Mutating a minibinder against a mycobacterial cold-shock domain protein

The target is a CSD domain-containing protein from Mycobacteriaceae, or possibly one domain of it: MATTGTVRFWNPEEGWGVIDSPETPSGCWAHFTHIQADAVTAARGYRNVDDGQSVEFTWEKVPQDGYEFRVIGVWPAVDTLQ

The starting design is a helical minibinder of 72 residues: MSEEERREYLRRRVERAKEELERILREKDLSKKERRIIKFLLGQAKHYHKLDELADVEILVDDMERVMKAVN

Predicted complex (target, then binder):
């Protein structure tokens, strides 16, 4: 089930980061391959998110790199929804 | 296809795509965005064997091949 989170940090060189959410209190590990690519990403770049960005994501309780949770899929908030 | 067969198939695709993207970086007149994307993909391809899931490797190589077609 998808939930909303905030990107704690993103490491663009290594293509991973952590998402914060009440559903995943210790932090949720995310990989660039799990970011849903859109057809046009010119302003945001290839399969990346920014520190502090609001996202929607699905997760599983599977340890990864010291985090208790791992992202299954993540998609950035659409800033044109308004 | 067995997991080992799929892994070898994906490995060959990754190696071929790496070679082509490296050639494209050297030889093509690319935008800043295209150059950044290709450099990122090549960096990930160098460590593709560290990806736990073959599905993630397939996403990577699919993207590499898509970029190769887009910049030719």
């Amino acid at each position: 089930m998808a939930t909303t989170g905030t990107v704690r940090f993103w490491n663009p060189e290594e293509g991973w980061g952590v998402i914060d959410s009440p559903e995943t209190p210790s932090g949720c590990w995310a990989h660039f391959t799990h970011i849903q690519a859109d057809a046009v990403t010119a302003a945001r770049g290839y399969r990346n998110v920014d520190d502090g960005q609001s996202v929607e994501f699905t997760w599983e309780k599977v340890p990864q790199d010291g985090y208790e949770f791992r992202v299954i899929g993540v998609w950035p908030a659409v800033d044109t929804l308004q | 296809m067995s997991e080992e067969e799929r892994r070898e198939y994906l490995r060959r695709r990754v190696e071929r795509a790496k070679e082509e993207l490296e050639r494209i970086l050297r030889e093509k007149d690319l935008s800043k965005k295209e150059r950044r994307i290709i450099k990122f993909l090549l960096g990930q391809a160098k460590h593709y064997h560290k990806l736990d899931e073959l599905a993630d490797v397939e996403i990577l190589v699919d993207d590499m091949e898509r970029v190769m077609k887009a910049v030719n």

The site includes the target's aromatic residues Phe32 and Tyr46, the polar His31 and Thr33, the positively charged Arg47, and a loop containing Glu14 and Gly15. The binder meets it with helices 2 and 3 and the loop between them. All structures here are predictions, and every change in binding is computed from them rather than measured. Each variant carries mutations in the binder and is compared with the running best, which at first is the starting design.

Q44I is predicted to weaken binding. The binder's Gln44, in helix 2, forms a hydrogen bond to the backbone of target Glu14 and lies against target Phe32. With isoleucine, the binder cannot be placed reliably. A hydrocarbon side chain cannot make that hydrogen bond, which may account for the loss.

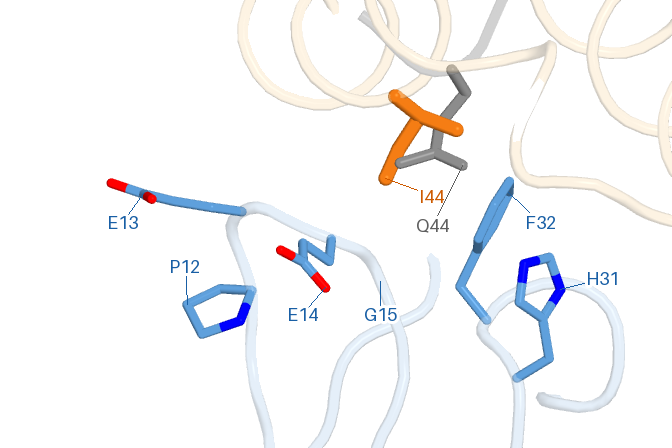
Q44I is shown with the old side chain in gray, the new one in orange, and target residues including Glu14, Gly15 and Phe32 in blue. Here and below, any dashes link polar atoms that lie close in one sampled model; a bond that most other predictions lack is treated as absent in the text.

D56P is predicted to be harmless, though no improvement, and is not kept. In helix 3, the binder's Asp56 touches target Thr33 and hydrogen-bonds to it. Proline cannot supply that bond, so the bond may be worth little, but the variant's binding geometry is too uncertain to be sure.

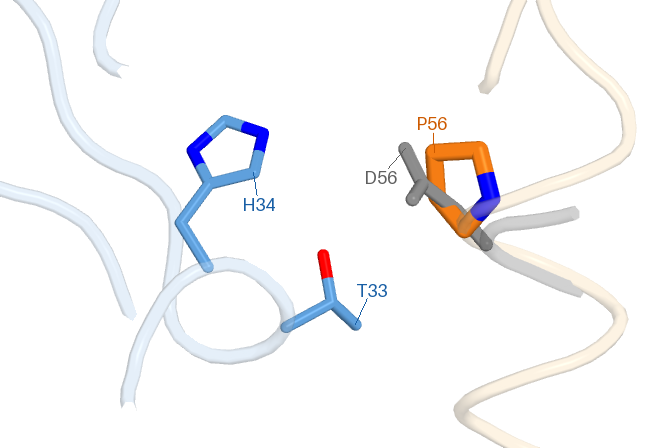
D56P is shown beside target Thr33 and His34.

F40Y is computed to be unfavorable. The binder's Phe40 extends from helix 2 to rest on target Gly15, Phe32 and Tyr46, whereas the tyrosine variant has no dependable placement. Tyrosine adds only a hydroxyl, which may lack room or a polar partner in this arrangement.

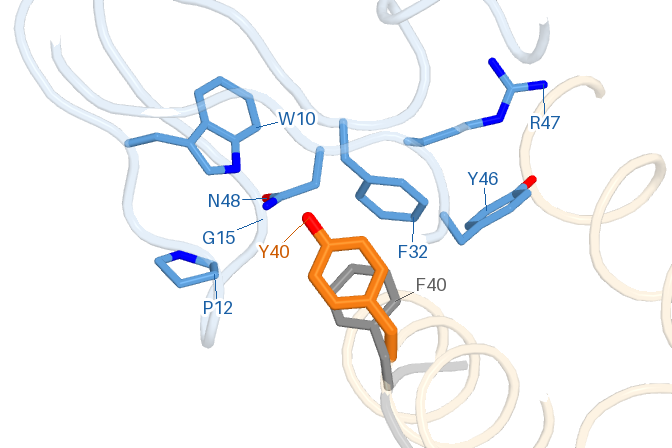
F40Y appears with target residues including Gly15, Phe32 and Tyr46.

The combination F40G/I59V/D63F/N72Q is predicted to be harmful. It removes the binder's Phe40 ring, shortens its Ile59 next to target Thr33, and replaces its Asp63, which hydrogen-bonds to target Tyr46 and forms a salt bridge with target Arg47. The binder's terminal Asn72 has no consistent contact to lose. No clear complex emerges, and the blame cannot be assigned to one mutation.

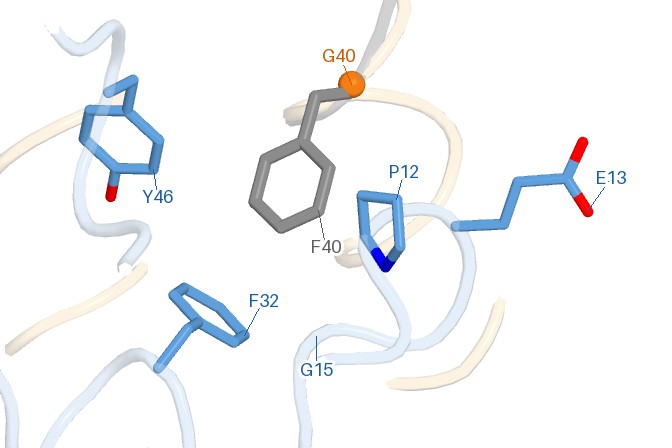
F40G is laid onto the earlier design's pose, near target Gly15, Phe32 and Tyr46.

L51F is predicted to strengthen binding. In the loop between helices 2 and 3, the binder's Leu51 touches only target His31, while phenylalanine reaches target Phe32 as well. A broad, flat ring probably covers these neighboring rings better than a branched side chain does. The variant becomes the running best.

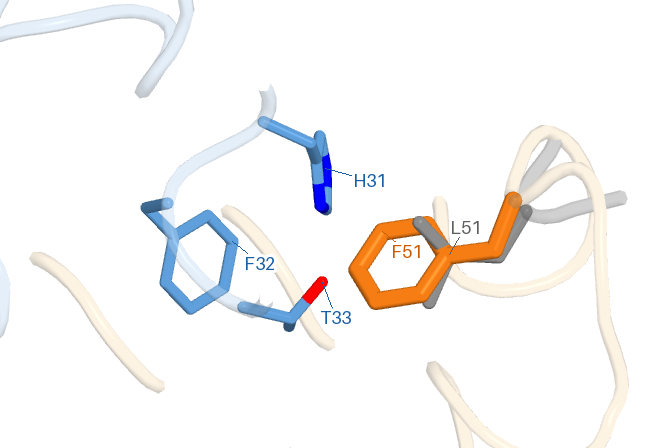
L51F is shown with target His31, Phe32 and Thr33.

On this background, F40W is predicted to weaken binding greatly. The contacts of the binder's Phe40 with target Gly15, Phe32 and Tyr46 give way to a poorly defined complex. Together with the tyrosine result, this suggests that the spot cannot take a larger side chain while the surrounding residues stay as they are.

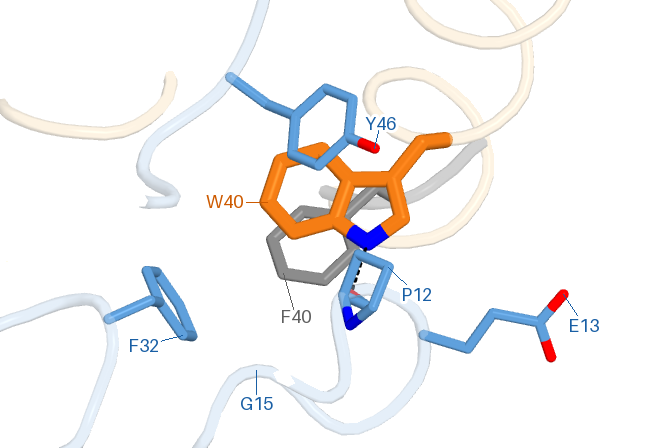
F40W appears among target residues including Gly15, Phe32 and Tyr46.

F40W/L41M/Q44Y/D52Y is computed to be favorable, and all four mutations enter the running best. The binder shifts on the target. Its Trp40 now lies against target Gly45, Tyr46 and Asn48, with a hydrogen bond to the Tyr46 backbone. Binder Tyr44 gives up glutamine's bond to the target Glu14 backbone but covers target Gly15, Phe32 and Tyr46, the patch formerly held by binder Phe40. It also touches target Arg47 and hydrogen-bonds to its backbone. Binder Met41 rests on target Tyr46, as leucine did.

In the binder's loop, Asp52 had a hydrogen bond to target Gln64 and a salt bridge with target Arg70. Tyrosine instead lies against target Trp29, Gln64 and Asp65, hydrogen-bonding to the last. The shift also brings binder Leu60 onto target Phe32 and draws binder Ile37 away from target Tyr46. Tryptophan may be tolerated now because it sits somewhere new, so a mutation's effect can depend on its neighbors. No single mutation can be credited from this variant alone.

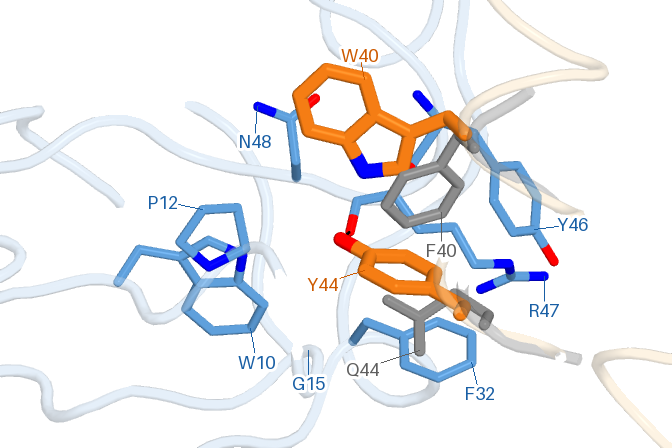
Q44Y and F40W are shown with the old binder laid onto the new pose, near target Gly15, Phe32, Tyr46, Arg47 and Asn48.

R36Q/I37F/M41K/I59V is predicted to be very harmful. In the running best, binder Arg36 hydrogen-bonds to the backbone of target Ala43 and touches target Gly45, while binder Ile37 only grazes the target. Binder Met41 and Ile59 meet target Tyr46 and Thr33, respectively. The variant has no trustworthy placement. A lost hydrogen bond, added bulk, a charge beside an aromatic ring or reduced packing could each contribute.

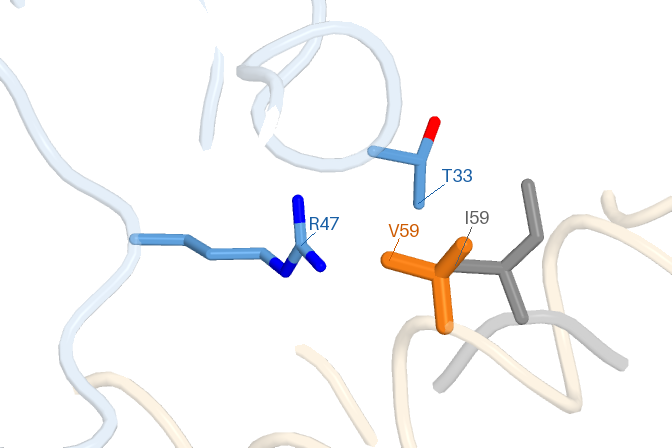
I59V is shown near target Thr33 and Arg47.

D56L is predicted to be helpful and is carried forward. Leucine keeps aspartate's contacts with target His31 and Thr33 but loses the hydrogen bond to Thr33. Nearby, binder Tyr52 gains contacts with target His34 and Arg70, including a hydrogen bond to His34. A partly buried carboxylate may cost more in lost hydration than its hydrogen bond returns, which would also fit the neutral result with proline. Leucine would avoid that cost while adding nonpolar surface.

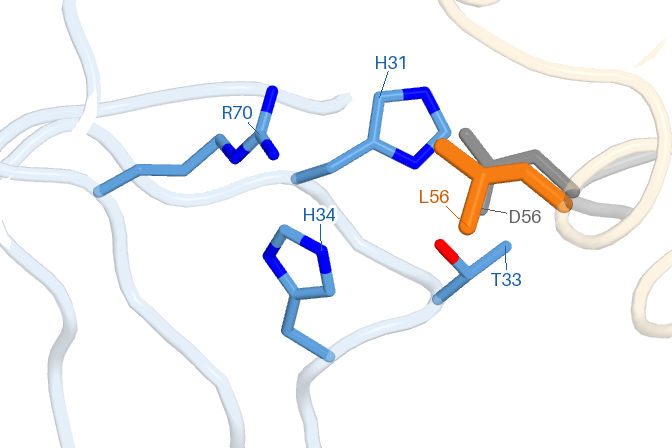
D56L appears with target His31, Thr33, His34 and Arg70.

V14I/W40S/Y44Q/F51K is computed to be strongly unfavorable. Binder Val14, in helix 1, makes no regular contact with the target, but the other mutations all remove interface rings. These are binder Trp40 on the loop around target Tyr46, binder Phe51 on target His31 and Phe32, and binder Tyr44, which here also touches target Pro12 and hydrogen-bonds to target Trp10. The resulting complex is ill defined, and these losses cannot be separated.

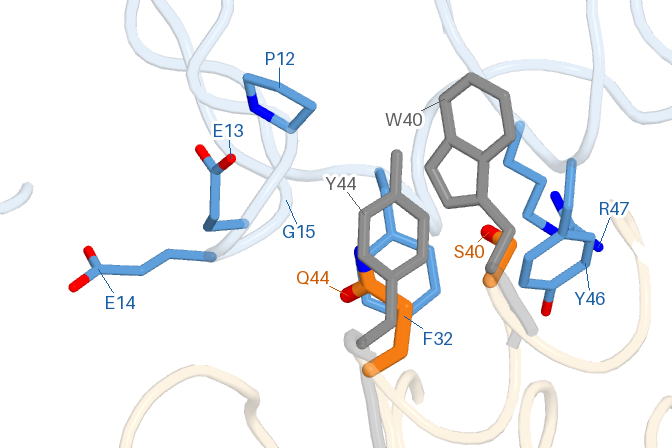
Y44Q and W40S are laid onto the earlier design's pose, near target Pro12, Gly15, Phe32, Tyr46 and Arg47.

L60D is predicted to weaken binding sharply. From helix 3, the binder's Leu60 presses against target Phe32 and Tyr46, and with aspartate no convincing binding geometry remains. A short, charged side chain is probably a poor partner for these rings, since it offers little nonpolar surface and prefers water.

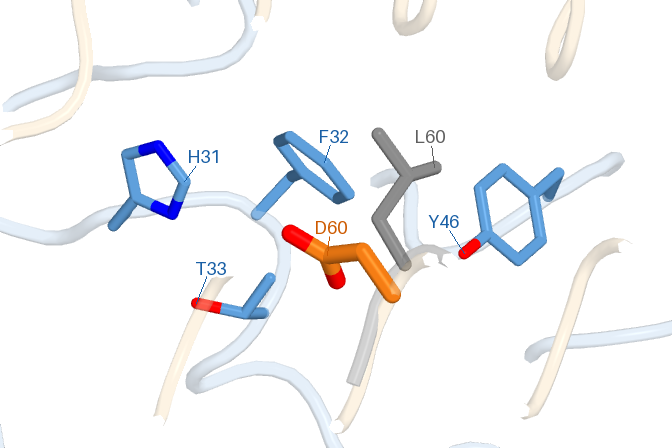
L60D is laid onto the earlier design's pose, with target His31, Phe32, Thr33 and Tyr46.

Y52L is predicted to be very harmful. The binder's Tyr52 contacts target Trp29, His34, Gln64 and Arg70 and hydrogen-bonds to His34. Leucine merely brushes Gln64 and Arg70, and binder Leu56 also loses target His31. Hydrophobicity alone seems insufficient on this mixed aromatic and polar surface, where tyrosine supplies reach, a flat ring and a hydroxyl.

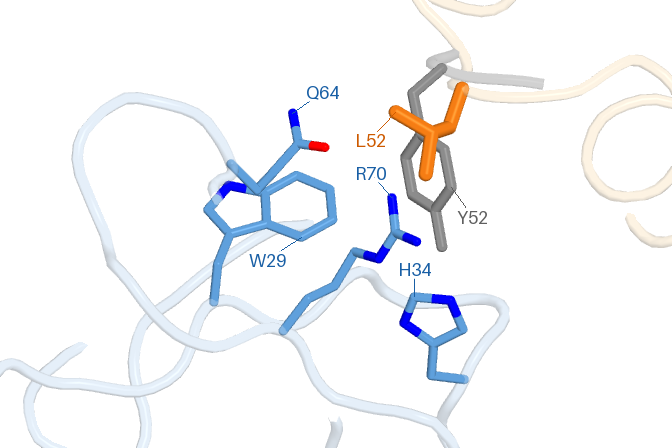
Y52L is shown with target Trp29, His34, Gln64 and Arg70.

D63L is computed to be highly unfavorable. The binder's Asp63, in helix 3, touches and hydrogen-bonds to target Tyr46 and pairs with the charge of target Arg47. Leucine can make neither polar interaction, and the binder's position becomes uncertain. The same substitution is predicted to help at binder position 56, and the likely difference is that this aspartate has a positive partner.

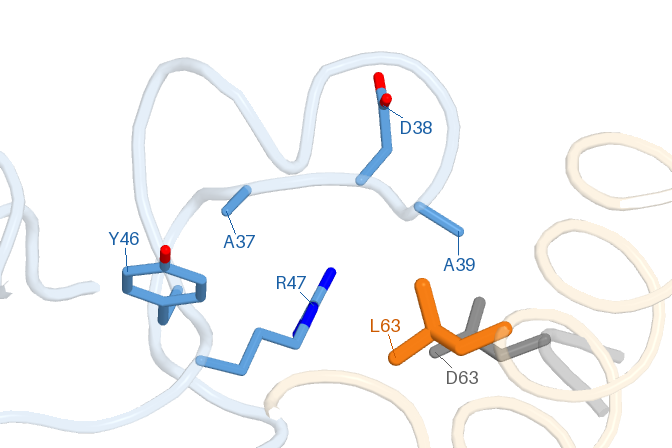
D63L appears with target residues including Tyr46 and Arg47.

W40S is predicted to be harmless, and the running best keeps tryptophan. The binder's Trp40 spreads over target Gly45, Tyr46 and Asn48, whereas serine hardly reaches Tyr46. The contacts do not explain why so much can be removed with so little effect. The result suggests that the large loss with V14I/W40S/Y44Q/F51K depends on that variant's other mutations.

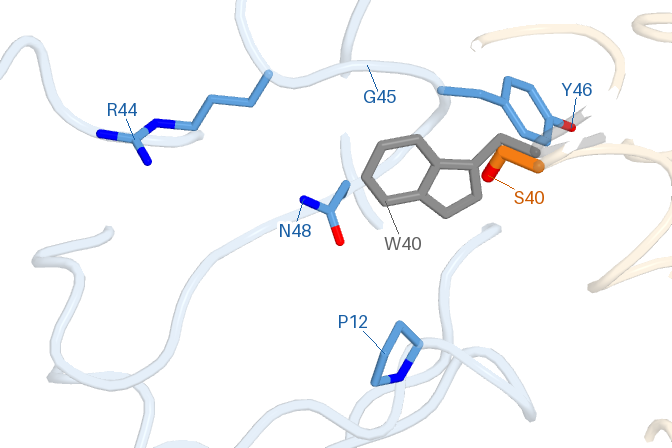
W40S is shown near target residues including Gly45, Tyr46 and Asn48.

G43Y/Y44Q/H47N/L60Y is predicted to weaken binding greatly. The binder shifts, and although its new Tyr43 makes fuller contact with target Glu13, much is lost. Binder Gln44 touches target Phe32 and bonds to the target Glu13 backbone, replacing tyrosine's far wider network. Binder Asn47 loses histidine's hold on target Glu13 and Glu14, and binder Tyr60 retains target Phe32 but not Tyr46. The thinner coverage plausibly explains the result, though no one mutation is isolated.

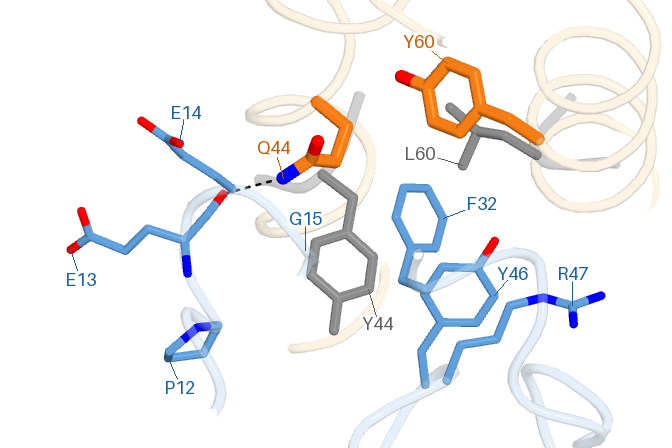
Y44Q and L60Y appear with target residues including Glu13, Gly15, Phe32 and Tyr46.

The reversion F51L is computed to be strongly unfavorable. Leucine keeps target His31 but loses target Phe32. Neighboring contacts go too: binder Tyr52 no longer rests against target His34 and Gln64, and binder Leu56 leaves target His31. The phenylalanine may therefore help position this whole stretch of the binder.

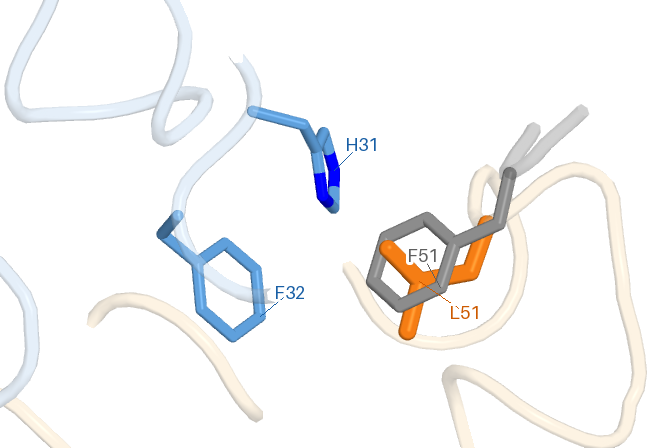
F51L is shown beside target His31 and Phe32.

I37V is computed to be neutral and is not adopted. At this helix 2 position, isoleucine and valine both only skim target Tyr46, so removing a methyl group probably changes little.

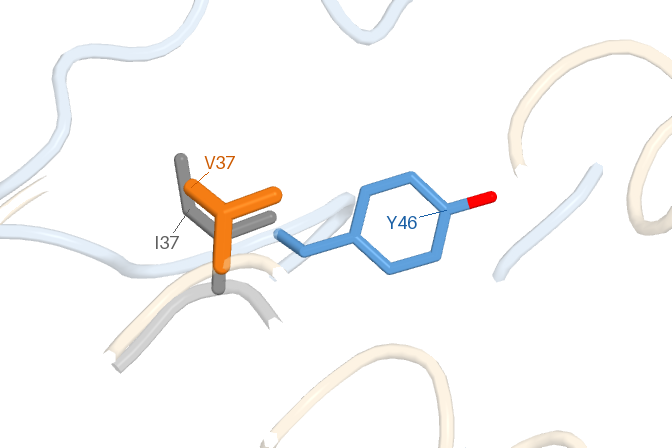
I37V is shown with target Tyr46.

L60E is predicted to be very harmful. It replaces the binder leucine that lies against target Phe32 and Tyr46, and no reliable complex results. Glutamate is longer than aspartate yet also does badly, which suggests that charge, more than reach, is the difficulty.

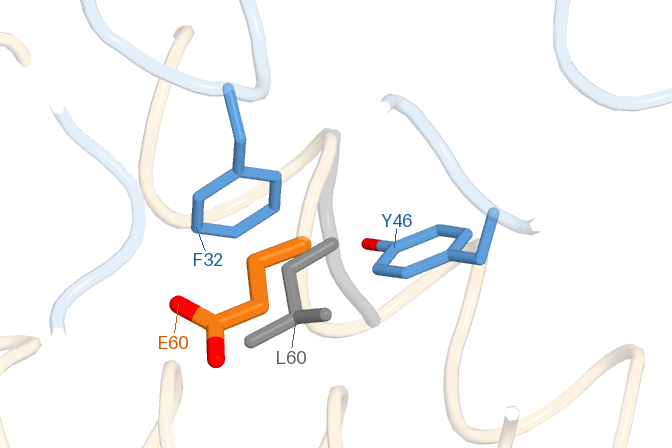
L60E appears beside target Phe32 and Tyr46.

F51H is predicted to weaken binding by a large margin. Unlike phenylalanine on target His31 and Phe32, histidine makes no lasting contact, and binder Tyr52 loses target His34 and Arg70. New contacts, including a salt bridge from binder Glu53 to target Arg70, do not compensate. Histidine's ring is probably too small and polar for this position.

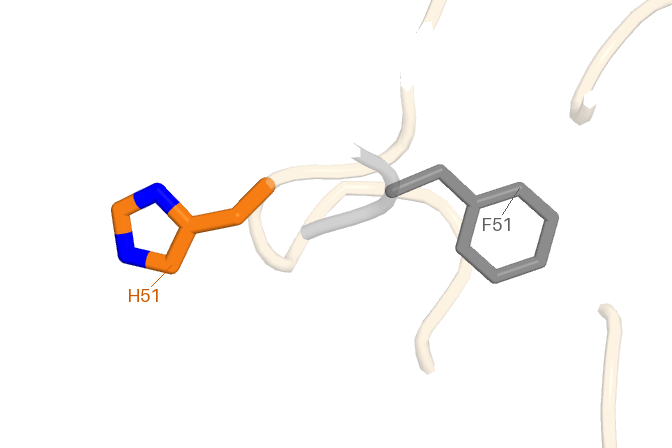
F51H is shown with the old binder laid onto the new pose and no target residue close enough to draw.

The best design overall carries F40W/L41M/Q44Y/L51F/D52Y/D56L. Its interface is modelled with confidence, and it is predicted to bind far better than the starting design.

Its sequence is: MSEEERREYLRRRVERAKEELERILREKDLSKKERRIIKWMLGYAKHYHKFYELALVEILVDDMERVMKAVN

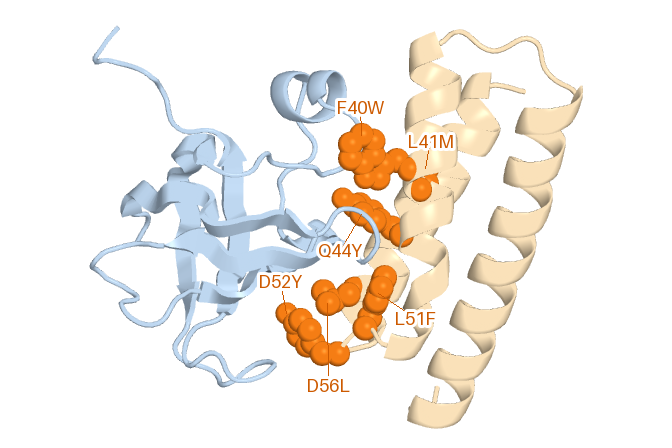
The whole final complex shows the target in pale blue, the binder in pale orange, and the side chains that differ from the start as orange spheres.

Against this target, the predictions favor a binder that covers the target's Phe32 and Tyr46 with aromatic and nonpolar side chains and supplies polar partners around them. On the binder, single mutations support phenylalanine at position 51 against target His31 and Phe32, tyrosine at 52 among target Trp29, His34, Gln64 and Arg70, and leucine at 56 against target His31 and Thr33. They also support leucine at 60 against target Phe32 and Tyr46, and aspartate at 63 to pair with target Tyr46 and Arg47. Binder Tyr44 appears central, combining broad packing with hydrogen bonds, although it is gained and lost only alongside other mutations. The binder's Met41, His47 and Ile59 add contacts whose individual value is untested.

The predictions disfavor a negative charge at binder position 60, leucine or histidine at 51, and leucine in place of the polar side chains at 52 and 63. In the final arrangement, binder positions 37 and 40 tolerate smaller residues, while in the starting arrangement a ring larger than phenylalanine at 40 is best avoided unless its neighbors change with it.